Target, the regulatory protein FmdB zinc ribbon domain-containing protein from Bdellovibrionales (possibly a single domain of it): MSAETIQVEKLPAVATNMYYACKKCDADRYHKVIAHVDSERAKIECEVCGSVKTYRVKKTKAGVKKTTTRRRKSKTPADIWAELKETVDVASPMTYDMKQRFEANSAIEHPKFGLGVVTEVQALKIHVTFEDGDRYLVHNRG

Starting design, a 78-residue minibinder: NFSRMLRMRLKMMIFMILYRNRDRIRRELGISEEEFIRQIFAFLNFLSMSDLIDLVRENSEREIVNVFESYADWRLTQ

In silico complex, binder last:
Amino acid sequence: MSAETIQVEKLPAVATNMYYACKKCDADRYHKVIAHVDSERAKIECEVCGSVKTYRVKKTKAGVKKTTTRRRKSKTPADIWAELKETVDVASPMTYDMKQRFEANSAIEHPKFGLGVVTEVQALKIHVTFEDGDRYLVHNRG
Amino acid sequence: NFSRMLRMRLKMMIFMILYRNRDRIRRELGISEEEFIRQIFAFLNFLSMSDLIDLVRENSEREIVNVFESYADWRLTQ
Repeated sequence: MSAETIQVEKLPAVATNMYYACKKCDADRYHKVIAHVDSERAKIECEVCGSVKTYRVKKTKAGVKKTTTRRRKSKTPADIWAELKETVDVASPMTYDMKQRFEANSAIEHPKFGLGVVTEVQALKIHVTFEDGDRYLVHNRG
Repeated sequence: NFSRMLRMRLKMMIFMILYRNRDRIRRELGISEEEFIRQIFAFLNFLSMSDLIDLVRENSEREIVNVFESYADWRLTQ
């Protein structure tokens, strides 16, 4: 550790996902990194509504008056997944089938993507969070 | 008639979106171009008029691709 507790985050790689607030959706959503504007800024696109915005890497000085410890601010898909598993009963997941209707906050088992949690339901599609990311799936077509 | 023309227009719009993303979609699904085209037609015929309208109105291009990928993956694994 250096004597200064300066923390600089690096931009996510192009074509990777990041979790970020989407004002158009009025919710936190996964965004795809479209391009880097420069070493500190990237254009990111909401995977739900498609709105494009500029993400800026934050530089944090550790002039923290609290006693303490470094902080973690961003959540990875795995972190979000762990939290969902604490609040949603995942012991008896429903097998994904596009004919089946799914409800928010329920567990789903996908043959390809494994165990996930339904986080949003719309007429044609559901948003499902899996351990390694999220995906839209078609549902309720039986 | 207007209803039939609108349905065709919506299907053409969705087709063009999926087709211009064909390299990505085919890589994701692991399918030939012939199978890709078959899956597009199946998808478009699967959707009701209200589904077609909602898909075009309420979804970005990337969301439309995602929904199609979900449909095609399901069909190919059944």

The target site included strand residues N17, Y19, R29, Y30, K32, E45, K125 and R135 to V138, and loop residues E47, V48, Y96 to K99, L124 and R141. All structures and binding effects here were predicted by computation, not measured. Each round mutated the best binder so far, termed the reference. The first reference was the starting design, which could not be placed reliably on the target.

## Round 1

The predicted affinity of the F46->I + S70->L + W74->M variant came out behind the reference. These mutations, in helices 2 and 4, replaced aromatic and hydroxyl groups with flexible or branched nonpolar ones. Neither design had a dependable pose, so contacts offered no explanation.

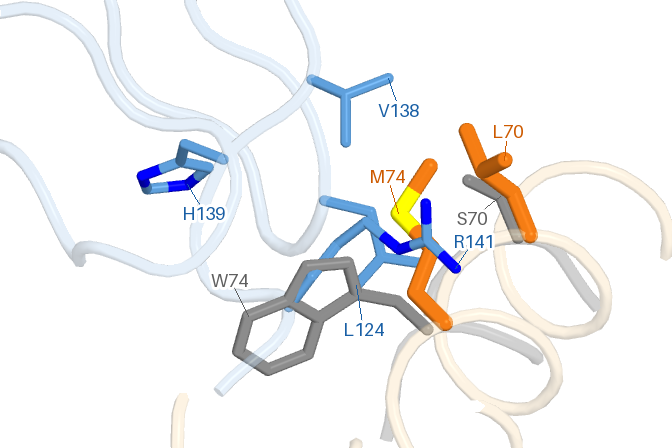
W74->M and S70->L near target L124, V138, H139 and R141, with old side chains gray, new ones orange and target residues blue. Throughout, dashed lines are the polar contacts of just the one model drawn; the description keeps to bonds found in a majority of the models.

## Round 2

S60->E was predicted to be roughly neutral for binding. It added negative charge to a loop, but the binding mode remained undefined and the mutation was dropped.

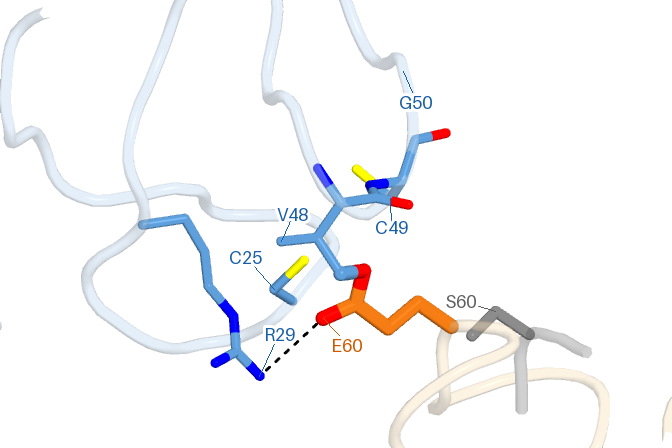
S60->E with target C25, R29, V48, C49 and G50.

## Round 3

D51->E rendered the binder less potent in the prediction. It lengthened an acidic side chain in helix 3; without a reliable pose, the cause was unclear.

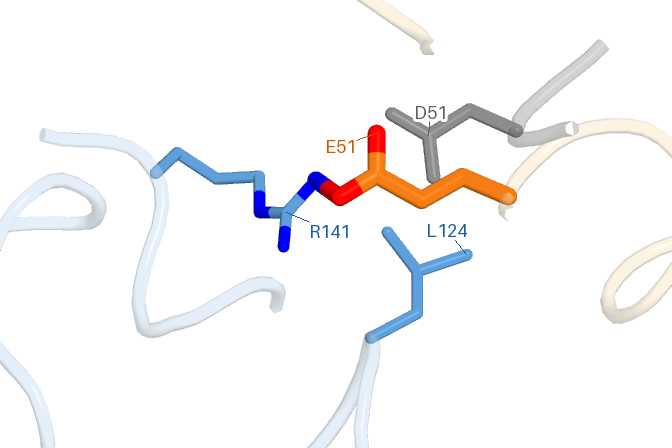
D51->E with target L124 and R141.

## Round 4

The computed affinity of the N66->Q variant came out far ahead, and it became the reference. A credible pose emerged, in which Q66 in helix 4 lay against target R135 and hydrogen-bonded to the backbone of target Y136. The extra methylene plausibly let the amide reach that strand.

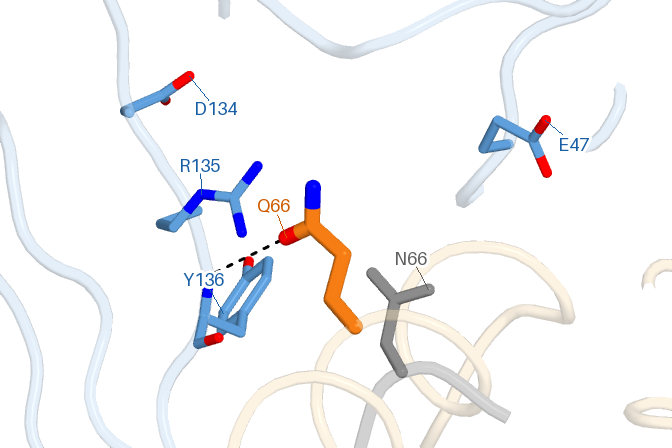
N66->Q with target E47, D134, R135 and Y136.

## Round 5

E28->K + Y71->D was predicted to be strongly detrimental, leaving no trustworthy pose. E28 in helix 1 had formed salt bridges with target K112 and R135, and Y71 in helix 4 had rested on target M98. Charge repulsion, the loss of a nonpolar contact, or both could have been responsible.

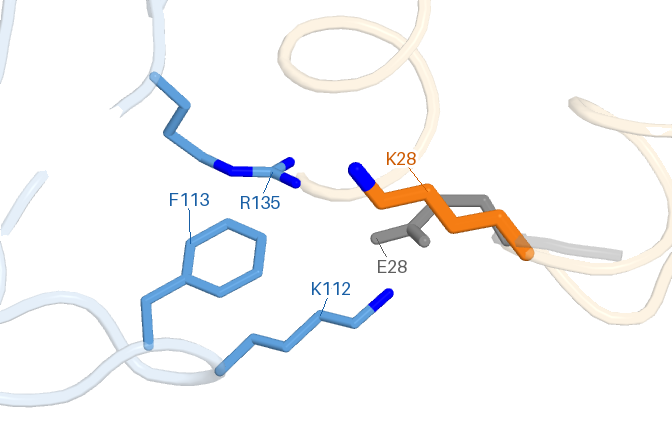
E28->K with target K112, F113 and R135.

## Round 6

F46->Y + L55->F + S70->V rendered the modelled binder much less potent and its placement uncertain. F46 had contacted target M98 and R141, and L55 in helix 3 had contacted target L124. S70 had hydrogen-bonded to target Y96 and the V138 backbone, which a valine side chain cannot do. The individual effects were not separable.

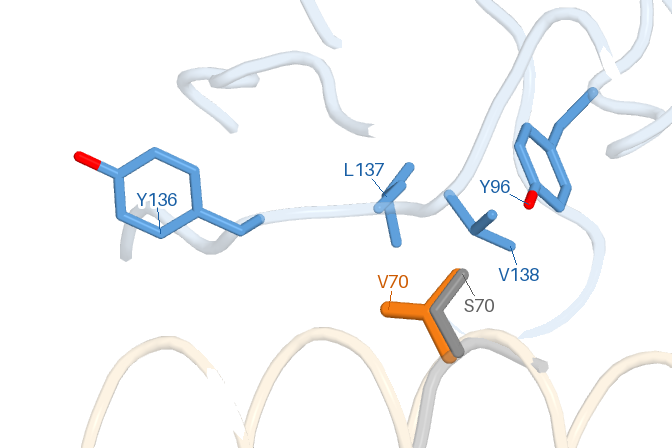
S70->V with target Y96, Y136, L137 and V138.

## Round 7

The predicted affinity of the F46->M + D51->E variant came out ahead, and both mutations were retained. M46 still touched target R141 but not M98, while E51 preserved the salt bridge to R141. Binder V67 and S70 gained packing on target V138, and binder W74 on target Y96, suggesting a closer fit of helix 4. D51->E had been unfavorable in round 3, so either M46 supplied the gain or the effect of E51 depended on its background.

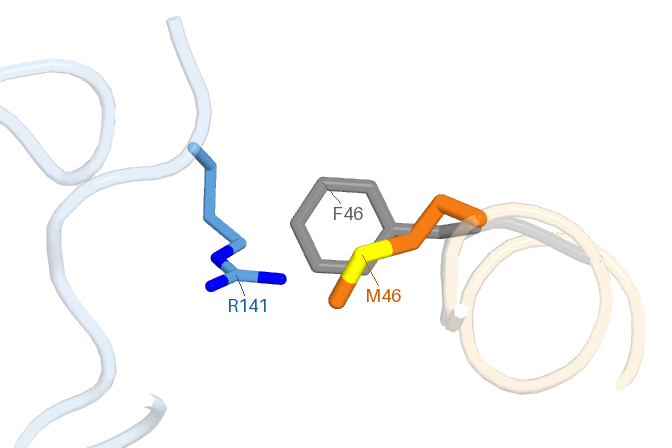
F46->M with target R141.

## Round 8

L55->R + S70->E was expected to be highly detrimental to binding, and no reliable pose survived. L55 had lain against target L124, while S70 had fitted against target L137 and V138 and made its hydrogen bonds. Long, charged side chains probably suited these largely nonpolar surroundings poorly.

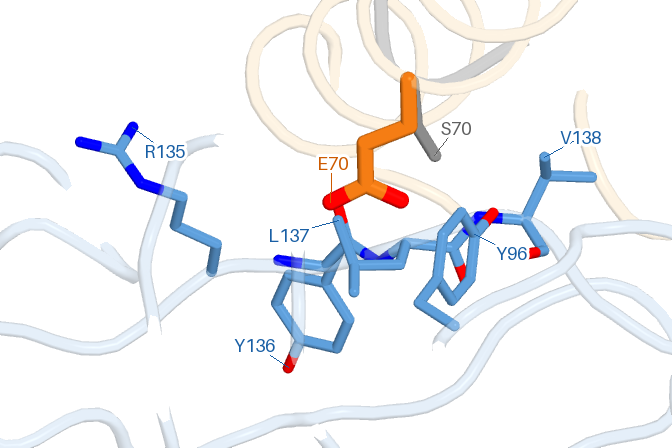
S70->E with target Y96 and R135 to V138.

## Round 9

D23->E + V67->L rendered the binder less potent by prediction. Position 23 in helix 1 made no stable contact with either acid. V67 had touched target L124, K125 and V138; leucine traded K125 for Y136 and L137. Despite new packing by binder M46, Y71 and R75, L55 lost target L124 and binder E63 lost target K125 and Y136, which may have outweighed the gains.

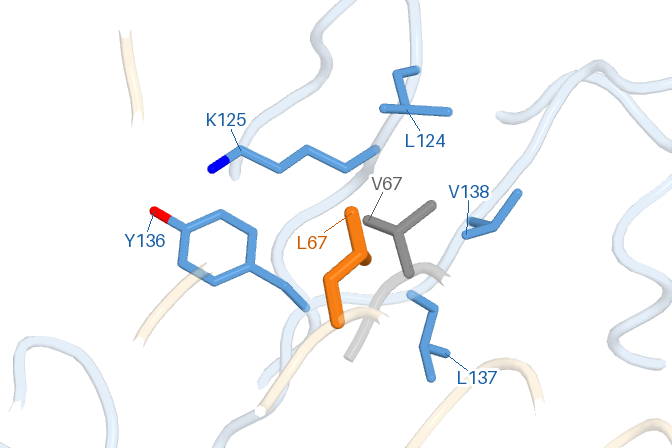
V67->L with target L124, K125 and Y136 to V138.

## Round 10

The modelled affinity of the L55->A + E63->Q + S70->A variant came out far behind. A55 only grazed target L124. Q63 in helix 4 lacked the glutamate's salt bridge to target K125 and scarcely reached Y136, and A70 kept only the contact with target L137. The binder shifted, and Q66 lost its backbone hydrogen bond. Removing bulk, charge and a hydroxyl together likely loosened the fit.

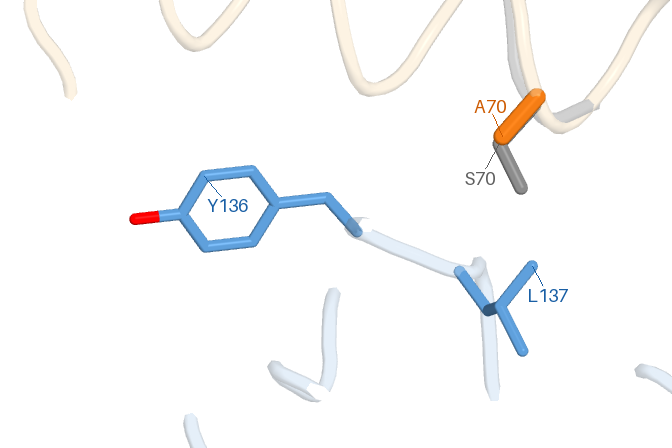
S70->A with target Y136 and L137.

## Round 11

D23->R + R24->Y + N45->G was predicted to be beneficial and became the reference. None of the original residues had made a lasting target contact. In a shifted pose, R23 formed salt bridges with target E45 and E47, albeit near the positive K32, and Y24 packed against target N17, Y30 and E47. G45 in helix 2 remained out of contact. The gain probably arose from helix 1 engaging this patch.

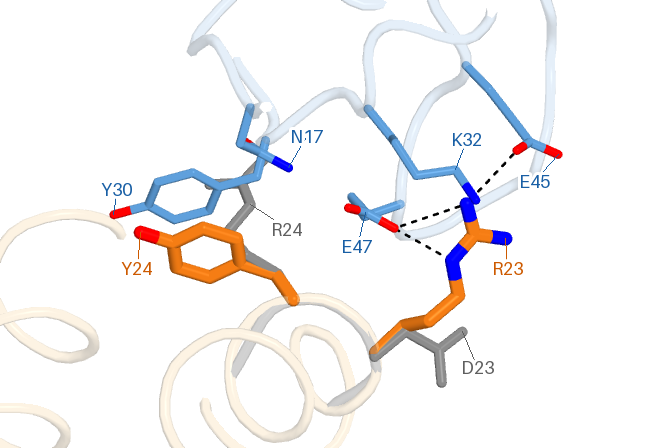
D23->R and R24->Y with target N17, Y30, K32, E45 and E47.

## Round 12

Y24->E rendered the binder less potent in the model. Glutamate kept none of the ring's contacts, and binder R23 and V65 lost target E45 and Y30, respectively. Tyrosine thus appeared to support the surrounding interface, whereas an acid may have been repelled by target E47.

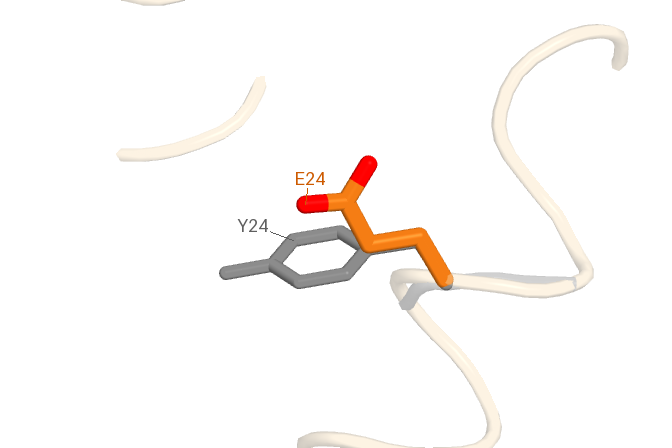
Y24->E, with no target residue near enough to be drawn.

## Round 13

The computed affinity of the Y24->E + E51->D variant came out far behind. Position 24 again disengaged, and binder R23 and R27 lost salt bridges to target E45 and E47, respectively. The larger drop than in round 12 suggested that glutamate was preferable at 51 in this background. D51 still paired with target R141, so its own contacts did not show why.

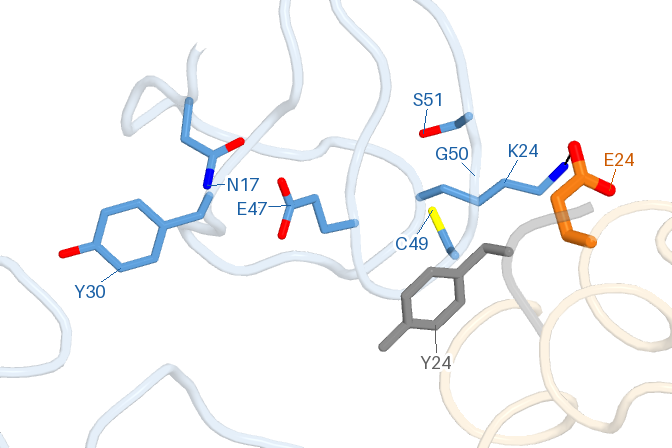
Y24->E with target N17, K24, Y30, E47 and C49 to S51.

## Round 14

R23->I + L47->E + Q66->W was predicted to be severely detrimental, with no dependable pose. It removed the charge that paired with target E45 and E47, put an acid where the loop residue L47 had met target L124, and replaced the amide bonded to target Y136 with a bulky ring. Any of these could have contributed.

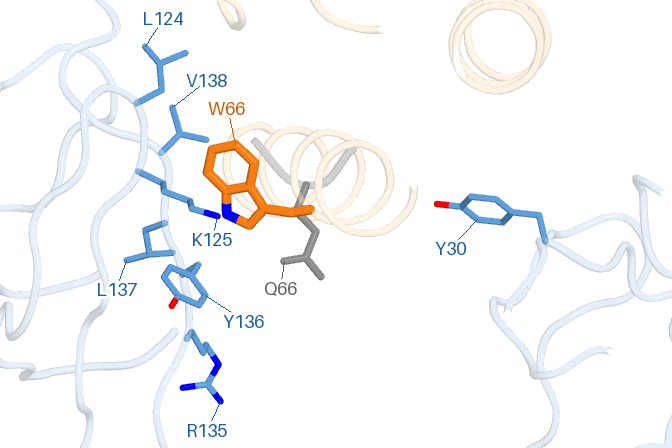
Q66->W with target Y30, L124, K125 and R135 to V138.

## Round 15

N21->V + E61->K + Q66->N rendered the binder far less potent computationally. V21 in helix 1 packed on target Y30, which asparagine had only brushed. However, K61 in helix 4 forfeited the salt bridge to target R29, and binder R23 lost target E45. N66 touched target Y136 without the backbone hydrogen bond, consistent with the length preference inferred in round 4.

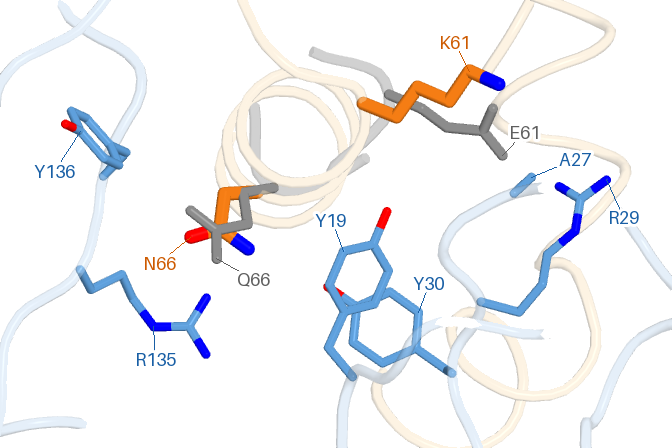
Q66->N and E61->K with target Y19, A27, R29, Y30, R135 and Y136.

## Round 16

The predicted affinity of the K11->R variant came out about even, and the reference was kept. This helix 1 position retained its charge and had no persistent target contact in either form.

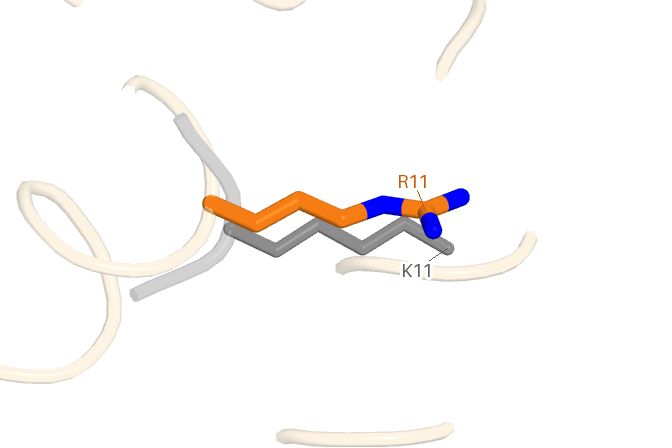
K11->R, with no target residue within drawing distance.

## Round 17

V67->L was expected to be essentially neutral and was not adopted. Leucine gained target Y136 and L137 but gave up L124. As in round 9, binder L55 lost target L124 and binder E63 lost its salt bridge to target K125. Here, gains and losses apparently balanced.

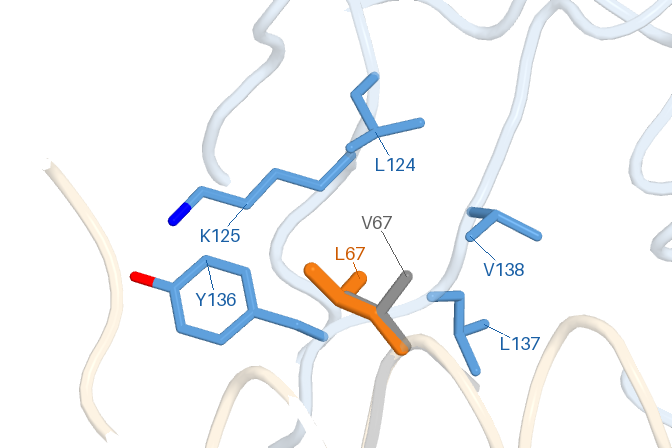
V67->L with target L124, K125 and Y136 to V138.

## Final design and target preferences

The best design came from round 11 and carried D23->R + R24->Y + N45->G + F46->M + D51->E + N66->Q. It had a confidently modelled interface and was predicted to bind far better than the starting design.

Final sequence: NFSRMLRMRLKMMIFMILYRNRRYIRRELGISEEEFIRQIFAFLGMLSMSELIDLVRENSEREIVQVFESYADWRLTQ

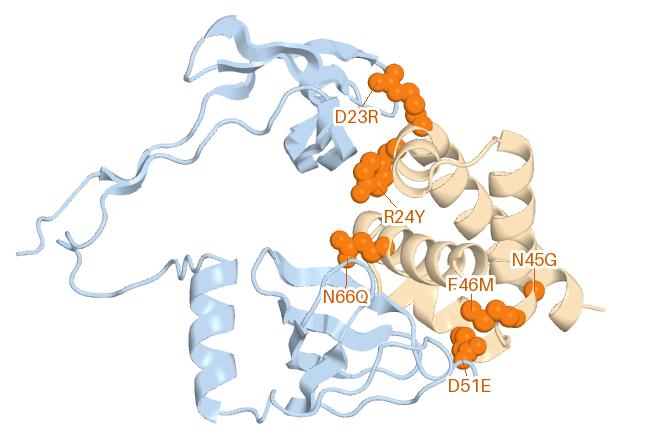
The final complex, with the target pale blue, the binder pale orange and side chains differing from the start as orange spheres.

The predictions favored a binder with helix 4 laid along target Y136 to V138. The clearest preference was for glutamine at binder position 66, long enough to hydrogen-bond to the Y136 backbone. Small, hydroxyl-bearing S70 also appeared suitable, although it was never mutated alone. Binder L47, L55 and V67 covered target L124, and the aromatic Y71 and W74 met target M98; leucine at 67 offered no net gain.

On helix 1, the predictions favored tyrosine at 24 against target N17, Y30 and E47, alongside arginine at 23 facing target E45 and E47. Binder glutamates 51, 61 and 63 complemented target R141, R29 and K125, respectively, and binder M46 also lay against R141.

The predictions disfavored an acid at binder position 24 and asparagine at 66. Combinations that replaced L55 or S70, placed a bulky ring at 66, or reversed or removed the charges at 28, 61 or 63 also fared poorly, though the share of each mutation remained unresolved.